Designing a nanobody against a halobacterial output domain

The target is a halobacterial output domain-containing protein from Halosimplex: MNHQTDADATEAYEVELDSVDADSPSVAVIRTVAALTDTPLDSLDYIGETVDPDALDAILASGDDGGCRVTFRYEGYVVEVVGTERLRLRPAAHRSVDAARD

The starting nanobody, numbered sequentially along its chain, is: DVQLVESGGGLVQAGGSLRVSCAASGRTFGVNDMGWFRQAPGKEREFVAAIVLSRGTTYYADSVKGRFTISRDSAKNTVYLQMNSLKPEDTAVYYCAATEIFVRYGSTWIPLNPYWGQGTQVTVSS

In silico complex, binder last:
């Protein structure tokens, strides 16, 4: 990343896939979420309950750079994977404090 | 745990060069990225440069791009920051960080769960 963007995605974290020690985007997502939440890898939900990790990796590997984008929820984040270049993660909206509104 | 020891700081004239180094030791499982941050008096610690240890990919803050170079000597478990064309505004304590992942948030980079060194002072006189 030698180019900064001024686009402000409030509370969004961006990760260059090259900066994660992962062989695939699906593993990069899991490792990034584990680090963000300070949670052991074996304590996270299986990502396959949300998105098929082999299918995710295959789709992203087969497309042109930046031409394929996949968005899903995982472990309290909205996760967006952009080609084989980067991840974007932001906390998912949560309404637990609004239980009185039920 | 990982221990980080910085060295190579000092006093240098504006326009000069200086190389700082960071030696890592201990348990390095989970450490994939290393980098440099700096903190001038009265300012927040700011990102300077990072290197992905497994791939050699490098990242720089805009304020140092073209003047500073981060590199690694894997035989010595040491990361270097070569600082050229130094300016008085580069004066700061330079901290080494080791982390599993750097994430970008806005215009800065954040090390997740980082280990930090004690810092080395760099002073650039006009």
């Amino acid at each position: 990343m030698n180019h900064q963007t001024d686009a402000d995605a409030t509370e969004a974290y961006e990760v260059e896939l090259d900066s994660v020690d992962a062989d695939s985007p699906s593993v990069a997502v899991i490792r990034t979420v584990a680090a963000l939440t300070d949670t052991p890898l074996d304590s996270l939900d299986y990502i396959g309950e949300t998105v098929d990790p082999d299918a995710l990796d295959a789709i992203l590997a087969s497309g042109d750079d930046g031409g394929c984008r996949v968005t899903f929820r995982y472990e309290g984040y909205v996760v967006e994977v952009v080609g084989t270049e980067r991840l974007r993660l932001r906390p998912a909206a949560h309404r637990s404090v609004d239980a009185a509104r039920d | 745990d990982v221990q980080l020891v910085e060295s190579g700081g000092g006093l240098v004239q504006a326009g000069g060069s200086l190389r700082v180094s960071c030696a890592a030791s201990g348990r390095t499982f989970g450490v994939n990225d290393m980098g440099w941050f700096r903190q001038a008096p009265g300012k927040e610690r700011e990102f300077v440069a990072a290197i992905v240890l497994s791939r050699g990919t490098t990242y720089y803050a805009d304020s140092v791009k073209g003047r500073f170079t981060i590199s690694r000597d894997s035989a010595k478990n040491t990361v270097y920051l070569q600082m050229n064309s130094l300016k008085p505004e580069d004066t700061a304590v330079y901290y080494c960080a080791a982390t599993e992942i750097f994430v970008r948030y806005g215009s800065t980079w954040i090390p997740l769960n980082p280990y930090w060194g004690q810092g080395t002072q760099v002073t650039v006189s006009s």

All structures and binding changes described here are a computational model's predictions, not experimental observations.

1. What happens when the starting binder, our first reference, receives Y59S/Y105Q? The mutant is expected to be a stronger binder and becomes the reference. In CDR3, Y105 packs against the target's E11, A12 and Y13. Q105 keeps E11 and Y13 and, along with neighboring G106, gains a hydrogen bond to the E11 backbone. These bonds may outweigh the losses in CDR2, where S59 gives up the target's E16 and R55 its salt bridge to the target's D18.

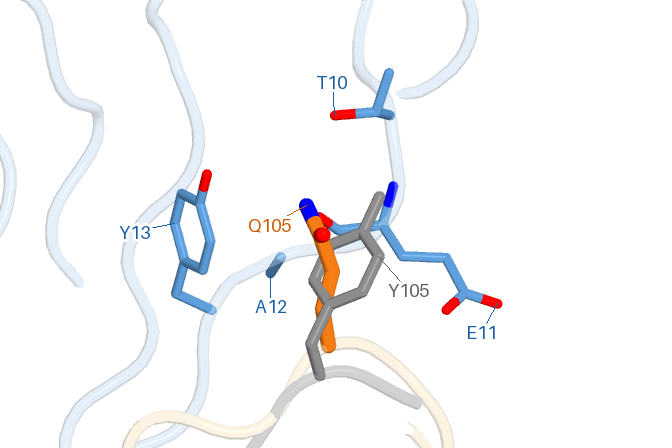
Y105Q beside the target's T10, E11, A12 and Y13, with the old side chain gray, the new one orange and target residues blue. Throughout, dashed lines are the polar contacts of just the one model drawn; the text counts only contacts that most of the models share.

2. How does N32R/F102L fare? It is expected to bind about as well as the reference, which stays. In CDR1, R32 trades asparagine's hydrogen bond to the target's S19 backbone for a salt bridge with D21, but brings its positive charge near the target's R31, so the effects may cancel. In CDR3, L102 loses phenylalanine's faint contact with the target's V15, and I101 also leaves V15.

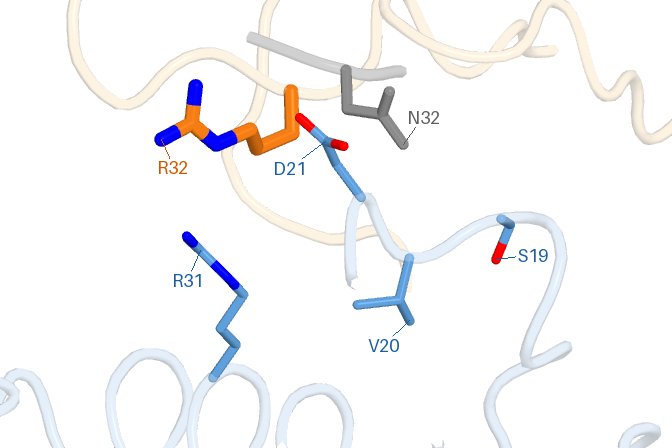
N32R with the target's S19, V20, D21 and R31.

3. What does T57N/S59Y do in CDR2? The result is expected to be a stronger binder, and both substitutions carry forward. The restored tyrosine packs against the target's E16, which serine does not steadily reach. N57, like threonine, only grazes the target's D18. The contacts point toward Y59, though this pair cannot separate the contributions.

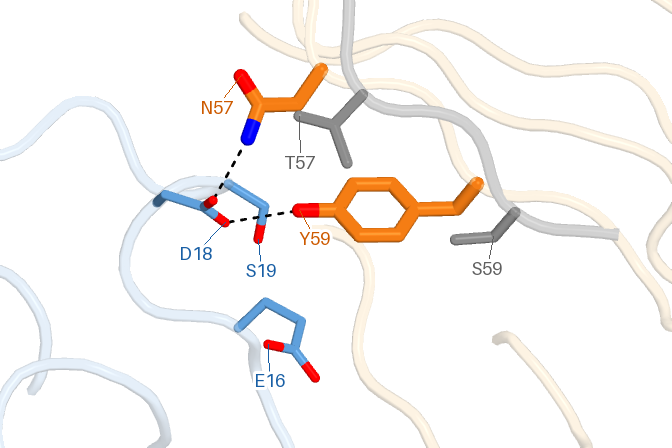
S59Y and T57N near the target's E16, D18 and S19.

4. What follows from Y59F/I110S? A much weaker binder is expected, so the reference stands. F59 still packs on the target's E16 and adds S19, while S110 in CDR3 loses a marginal contact with the target's Y13. Elsewhere, the binder's N32 loses its bond to the target's S19, and E100 its salt bridge to the target's R31. Those indirect losses may matter, but either substitution could cause them.

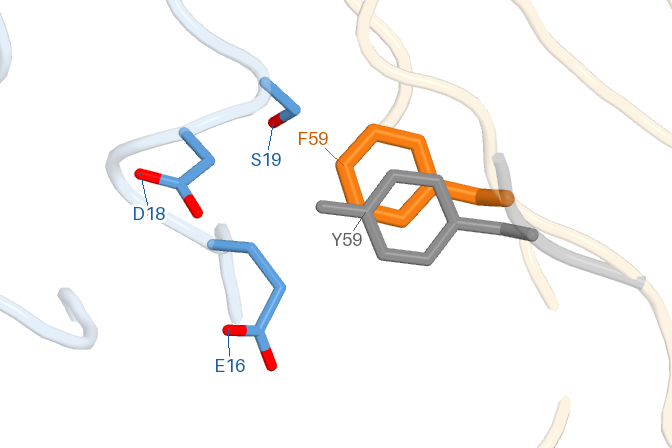
Y59F with the target's E16, D18 and S19.

5. Does N32R/I101L change anything? The mutant is expected to be a comparable binder and is not kept. R32 again pairs with the target's D21 near the like-charged R31. In CDR3, L101 keeps the target's T32 and exchanges V20 for V15, while N113 gains packing on the target's D38. This greasy patch seems to accept either side chain.

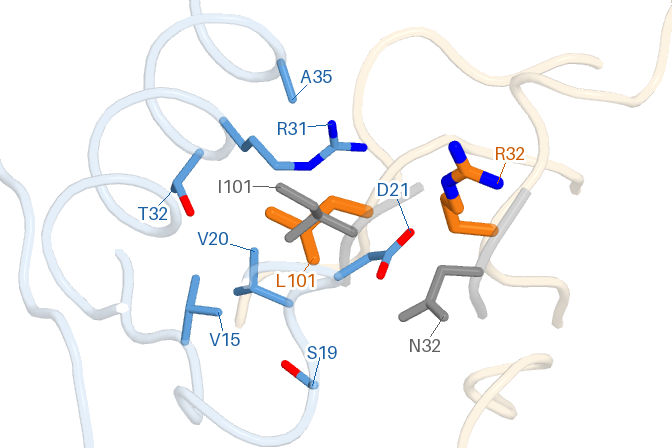
I101L and N32R among the target's V15, S19, V20, D21, R31, T32 and A35.

6. What is the effect of R104N in CDR3? This mutant is expected to be a weaker binder than the reference. N104 retains packing and a backbone-to-backbone hydrogen bond with the target's E14, but cannot form arginine's salt bridges to E14 and E16. Losing the charge on this acidic strand probably outweighs a new bond from the binder's Q105 to the target's T10 backbone.

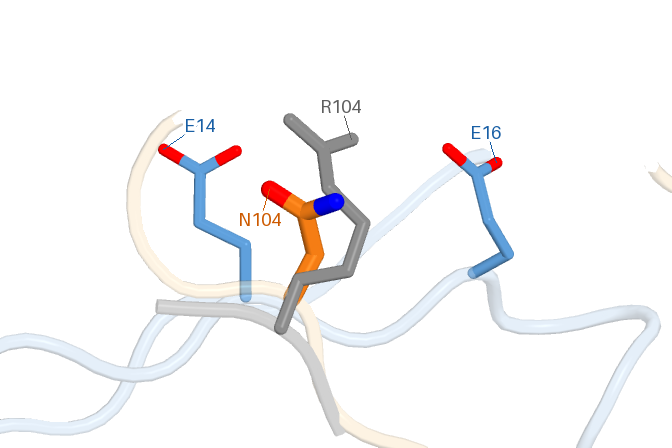
R104N beside the target's E14 and E16.

7. What about Y59S alone? It is expected to give a weaker binder, and tyrosine stays. The short serine loses the packing against the target's E16, with no other contact change. This suggests that the first mutant gained through Y105Q, in spite of Y59S.

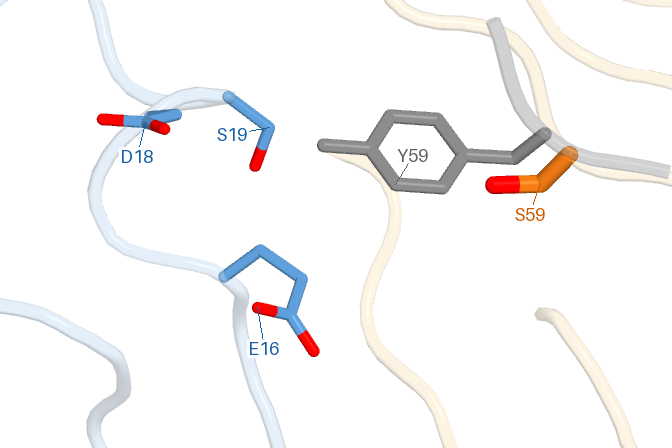
Y59S near the target's E16, D18 and S19.

8. Where does R104G lead? The mutant is expected to be a much weaker binder. Glycine keeps the backbone bond to the target's E14 but loses the packing there and the salt bridges to E14 and E16, although the binder's R55 gains a bond to the target's A22 backbone. Having no side chain, and perhaps loosening the loop, may explain why glycine falls further than asparagine.

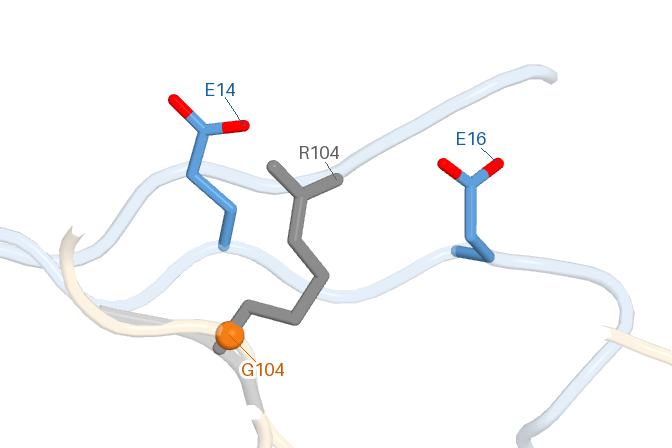
R104G with the target's E14 and E16.

9. How does N57Q compare with the reference? It is expected to be a weaker binder. The longer amide loses asparagine's light touch on the target's D18. Meanwhile, the binder's R104 stops packing on the target's E14, and N113 starts packing on the target's D38. These small changes do not clearly explain the result.

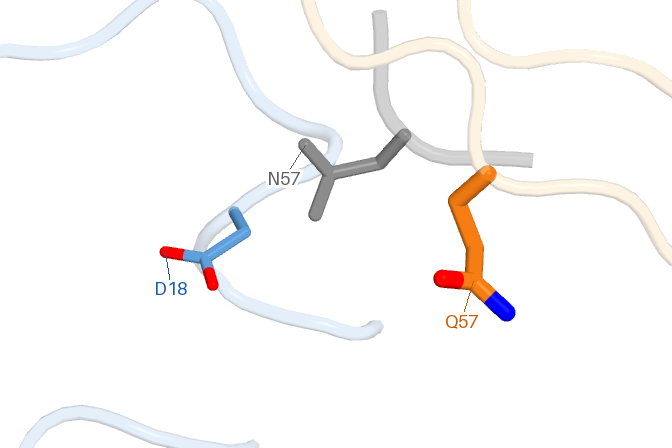
N57Q next to the target's D18.

10. What comes of N32T/I110V? The expectation is a much weaker binder. T32 in the binder still packs on the target's D21 but lacks the hydrogen bond to the S19 backbone, and V110 no longer brushes the target's Y13. Unlike arginine, threonine offers no salt bridge in exchange, which may contribute, but neither substitution is isolated.

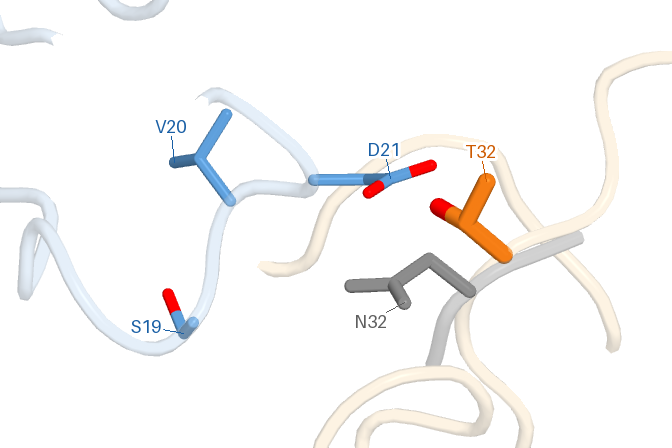
N32T with the target's S19, V20 and D21.

11. What happens with I101A/R104K? This pair is expected to make a much weaker binder. In the reference, I101 packs on the target's V20 and T32, and R104 pairs with the target's E14 and E16. The mutant cannot be placed reliably on the target, so its contacts cannot explain the drop.

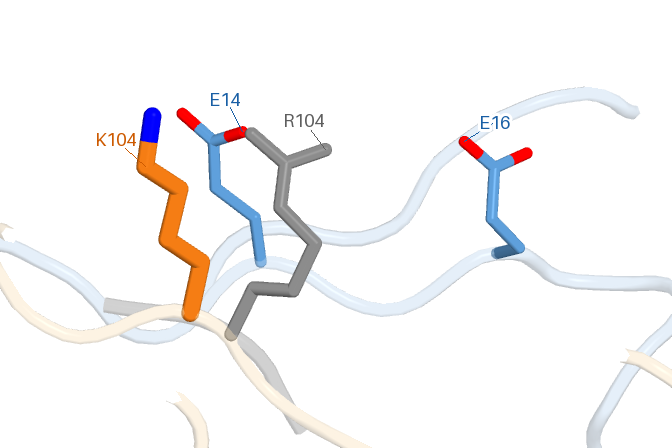
R104K and the target's E14 and E16.

12. And with V52F/R104K? A weaker binder is expected. K104 keeps the backbone bond and packing with the target's E14 but forms no salt bridges, so positive charge alone may not suffice. In CDR2, F52 packs on the target's S19 as valine does, yet the binder shifts position. Its Y59 leaves the target's E16, and N32 moves its hydrogen bond from the target's S19 to D21. Either substitution could be responsible.

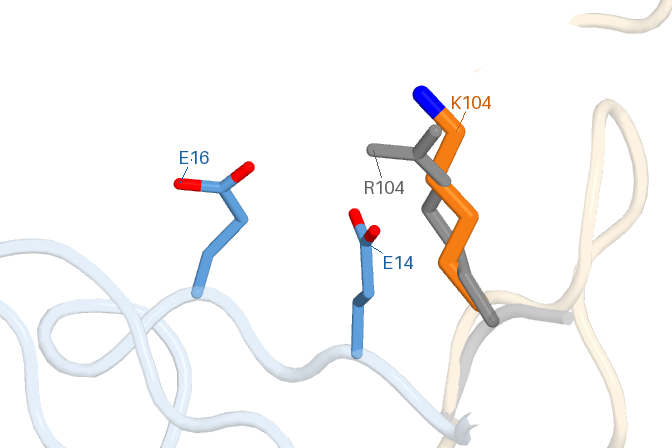
R104K alongside the target's E14 and E16.

13. What does R55G do in CDR2? The mutant is expected to be a weaker binder. Arginine packs against the target's D18, whereas glycine makes no lasting contact. The binder's N32 also loses its bond to the target's S19, suggesting that the long side chain helps seat this end of the interface.

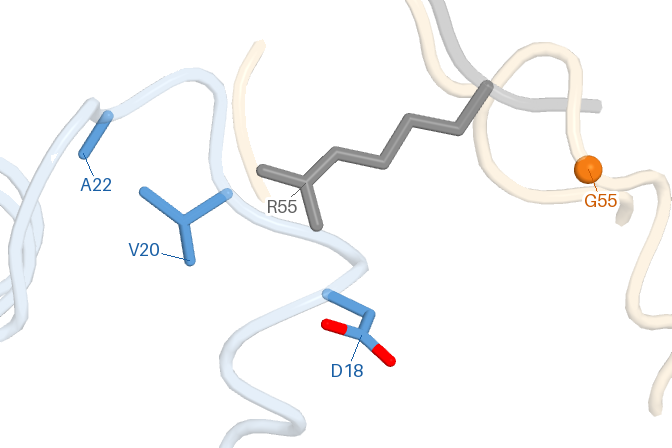
R55G near the target's D18, V20 and A22.

14. How does Y59W/E100I turn out? It is expected to be a much weaker binder. W59 packs on the target's S19 instead of E16. In CDR3, I100 gives up the salt bridge to the target's R31 and packs on A35. The binder also loses its N32, I101 and N113 contacts with the target's S19, T32 and A35, respectively, although N113 gains a hydrogen bond to D38. The missing charge pair is one plausible cause.

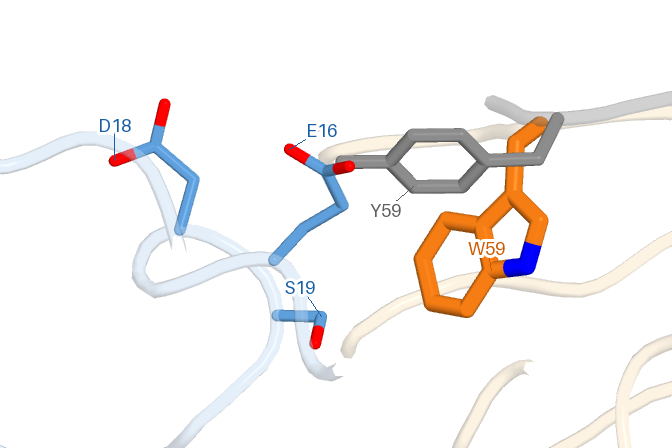
Y59W with the target's E16, D18 and S19.

15. What is the outcome of R55N/Y59G? Here a much weaker binder is expected. N55 only grazes the target's D18, where arginine packs, and G59 leaves the target's E16. The binder's N32 loses the target's S19 and D21, and N113 its bond to the target's A35 backbone. Shortening either side chain alone is unfavorable, and the costs may add up.

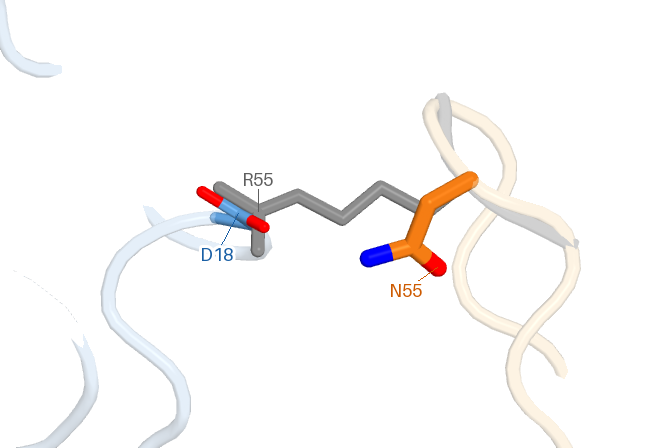
R55N near the target's D18, with the old binder laid onto the new pose.

16. Does S54H/I110F make a difference? The mutant is expected to be a weaker binder. Position 54 in CDR2 has no stable target contact before or after, and F110 loses isoleucine's faint contact with the target's Y13. The binder's N32 also stops packing on the target's D21. The added bulk gains nothing, but the contacts say little more.

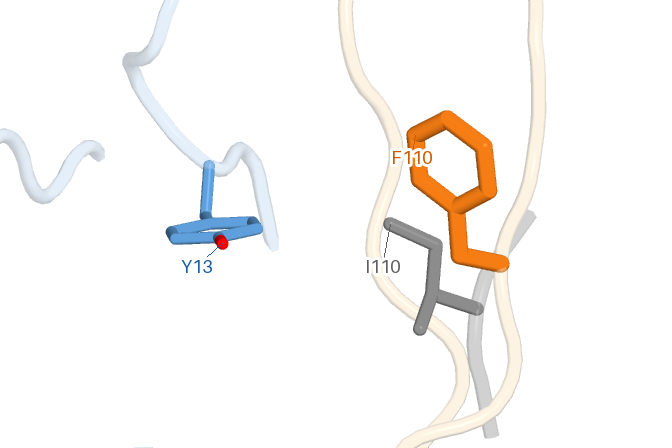
I110F beside the target's Y13.

17. What does D33Q bring to CDR1? This mutant is expected to be a stronger binder and becomes the reference. Aspartate scarcely reaches the target's S19, whereas glutamine hydrogen-bonds to its backbone. Extra reach probably helps, as may removing a negative charge near an acidic surface. The binder's N113 gains packing on the target's D38, while R104 loses packing on the target's E14.

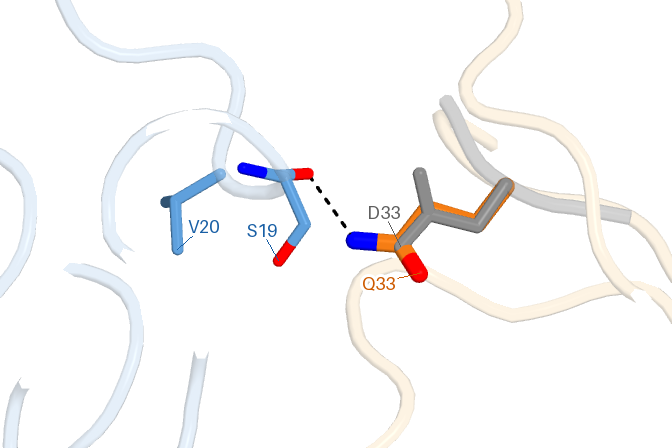
D33Q with the target's S19 and V20.

18. How does Y59K/L112F compare with this reference? It is expected to be a weaker binder. K59 replaces tyrosine's packing, now on the target's S19, with a salt bridge to E16, but the binder's R104 loses its own bridge to E16, so the charge pair may merely change hands. In CDR3, F112 keeps the target's L36 but trades A35 for Y13, and N113 loses the target's A35 and D38. New contacts from the binder's R55, E100 and R104 apparently do not compensate.

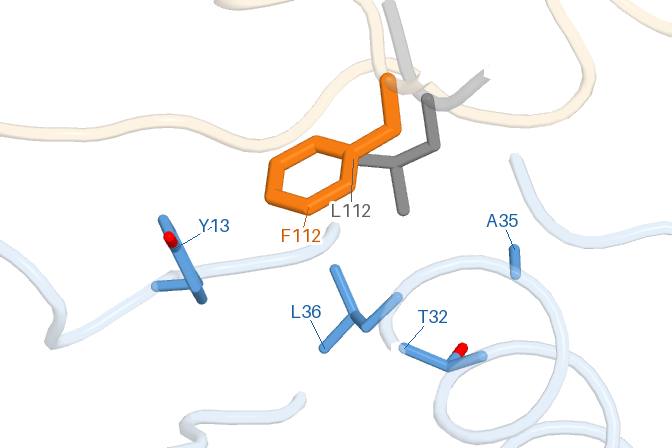
L112F among the target's Y13, T32, A35 and L36.

19. What does L112K do? A weaker binder is expected, and leucine stays. Lysine still packs on the target's A35 and L36, and the binder's V103 gains L36, but N113 again loses the A35 backbone bond and D38 packing. A charged side chain probably suits this hydrophobic helix surface less well than leucine.

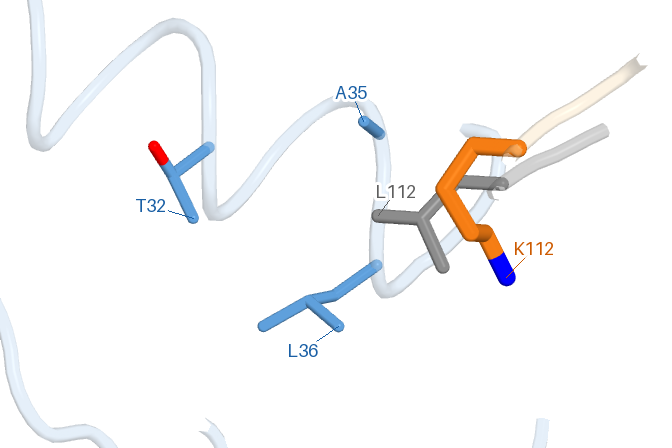
L112K with the target's T32, A35 and L36.

The best design overall carries D33Q/T57N/Y105Q and is expected to be a much stronger binder than the start, with moderate confidence in its modelled interface: DVQLVESGGGLVQAGGSLRVSCAASGRTFGVNQMGWFRQAPGKEREFVAAIVLSRGNTYYADSVKGRFTISRDSAKNTVYLQMNSLKPEDTAVYYCAATEIFVRQGSTWIPLNPYWGQGTQVTVSS

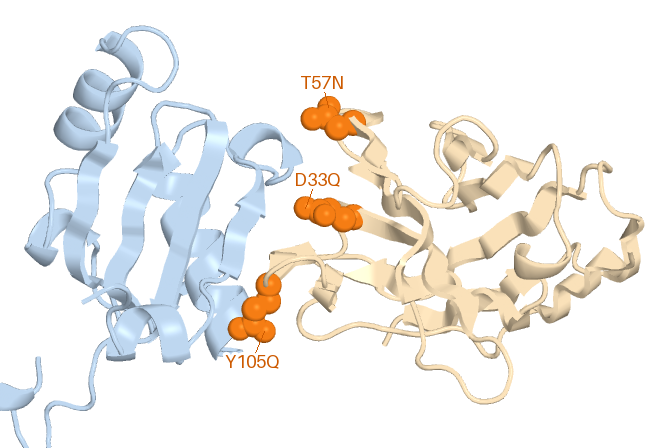
The whole final complex, with the target pale blue, the binder pale orange and side chains that differ from the start as orange spheres.

Along the target's acidic strand, the predictions favor arginine at binder position 104, pairing with E14 and E16, and glutamine at 105, bonding to the E11 backbone. Around the target's D18 to D21, they favor glutamine at 33 for the S19 backbone, a long arginine at 55, asparagine at 57, which hydrogen-bonds to D18 in the final model, and tyrosine at 59 for packing. Position 32 appears to accept asparagine or arginine.

Against the target's Y13, V15, T32, A35 and L36, the favored designs keep the binder's hydrophobic I101, V103 and L112, flanked by E100 pairing with the target's R31 and N113 bonding to the A35 backbone. The predictions argue against shortening binder residues 55, 59 or 104, lengthening 57 or placing lysine at 112. Every mutant altering I110 is also expected to be weaker, though each carries a second substitution.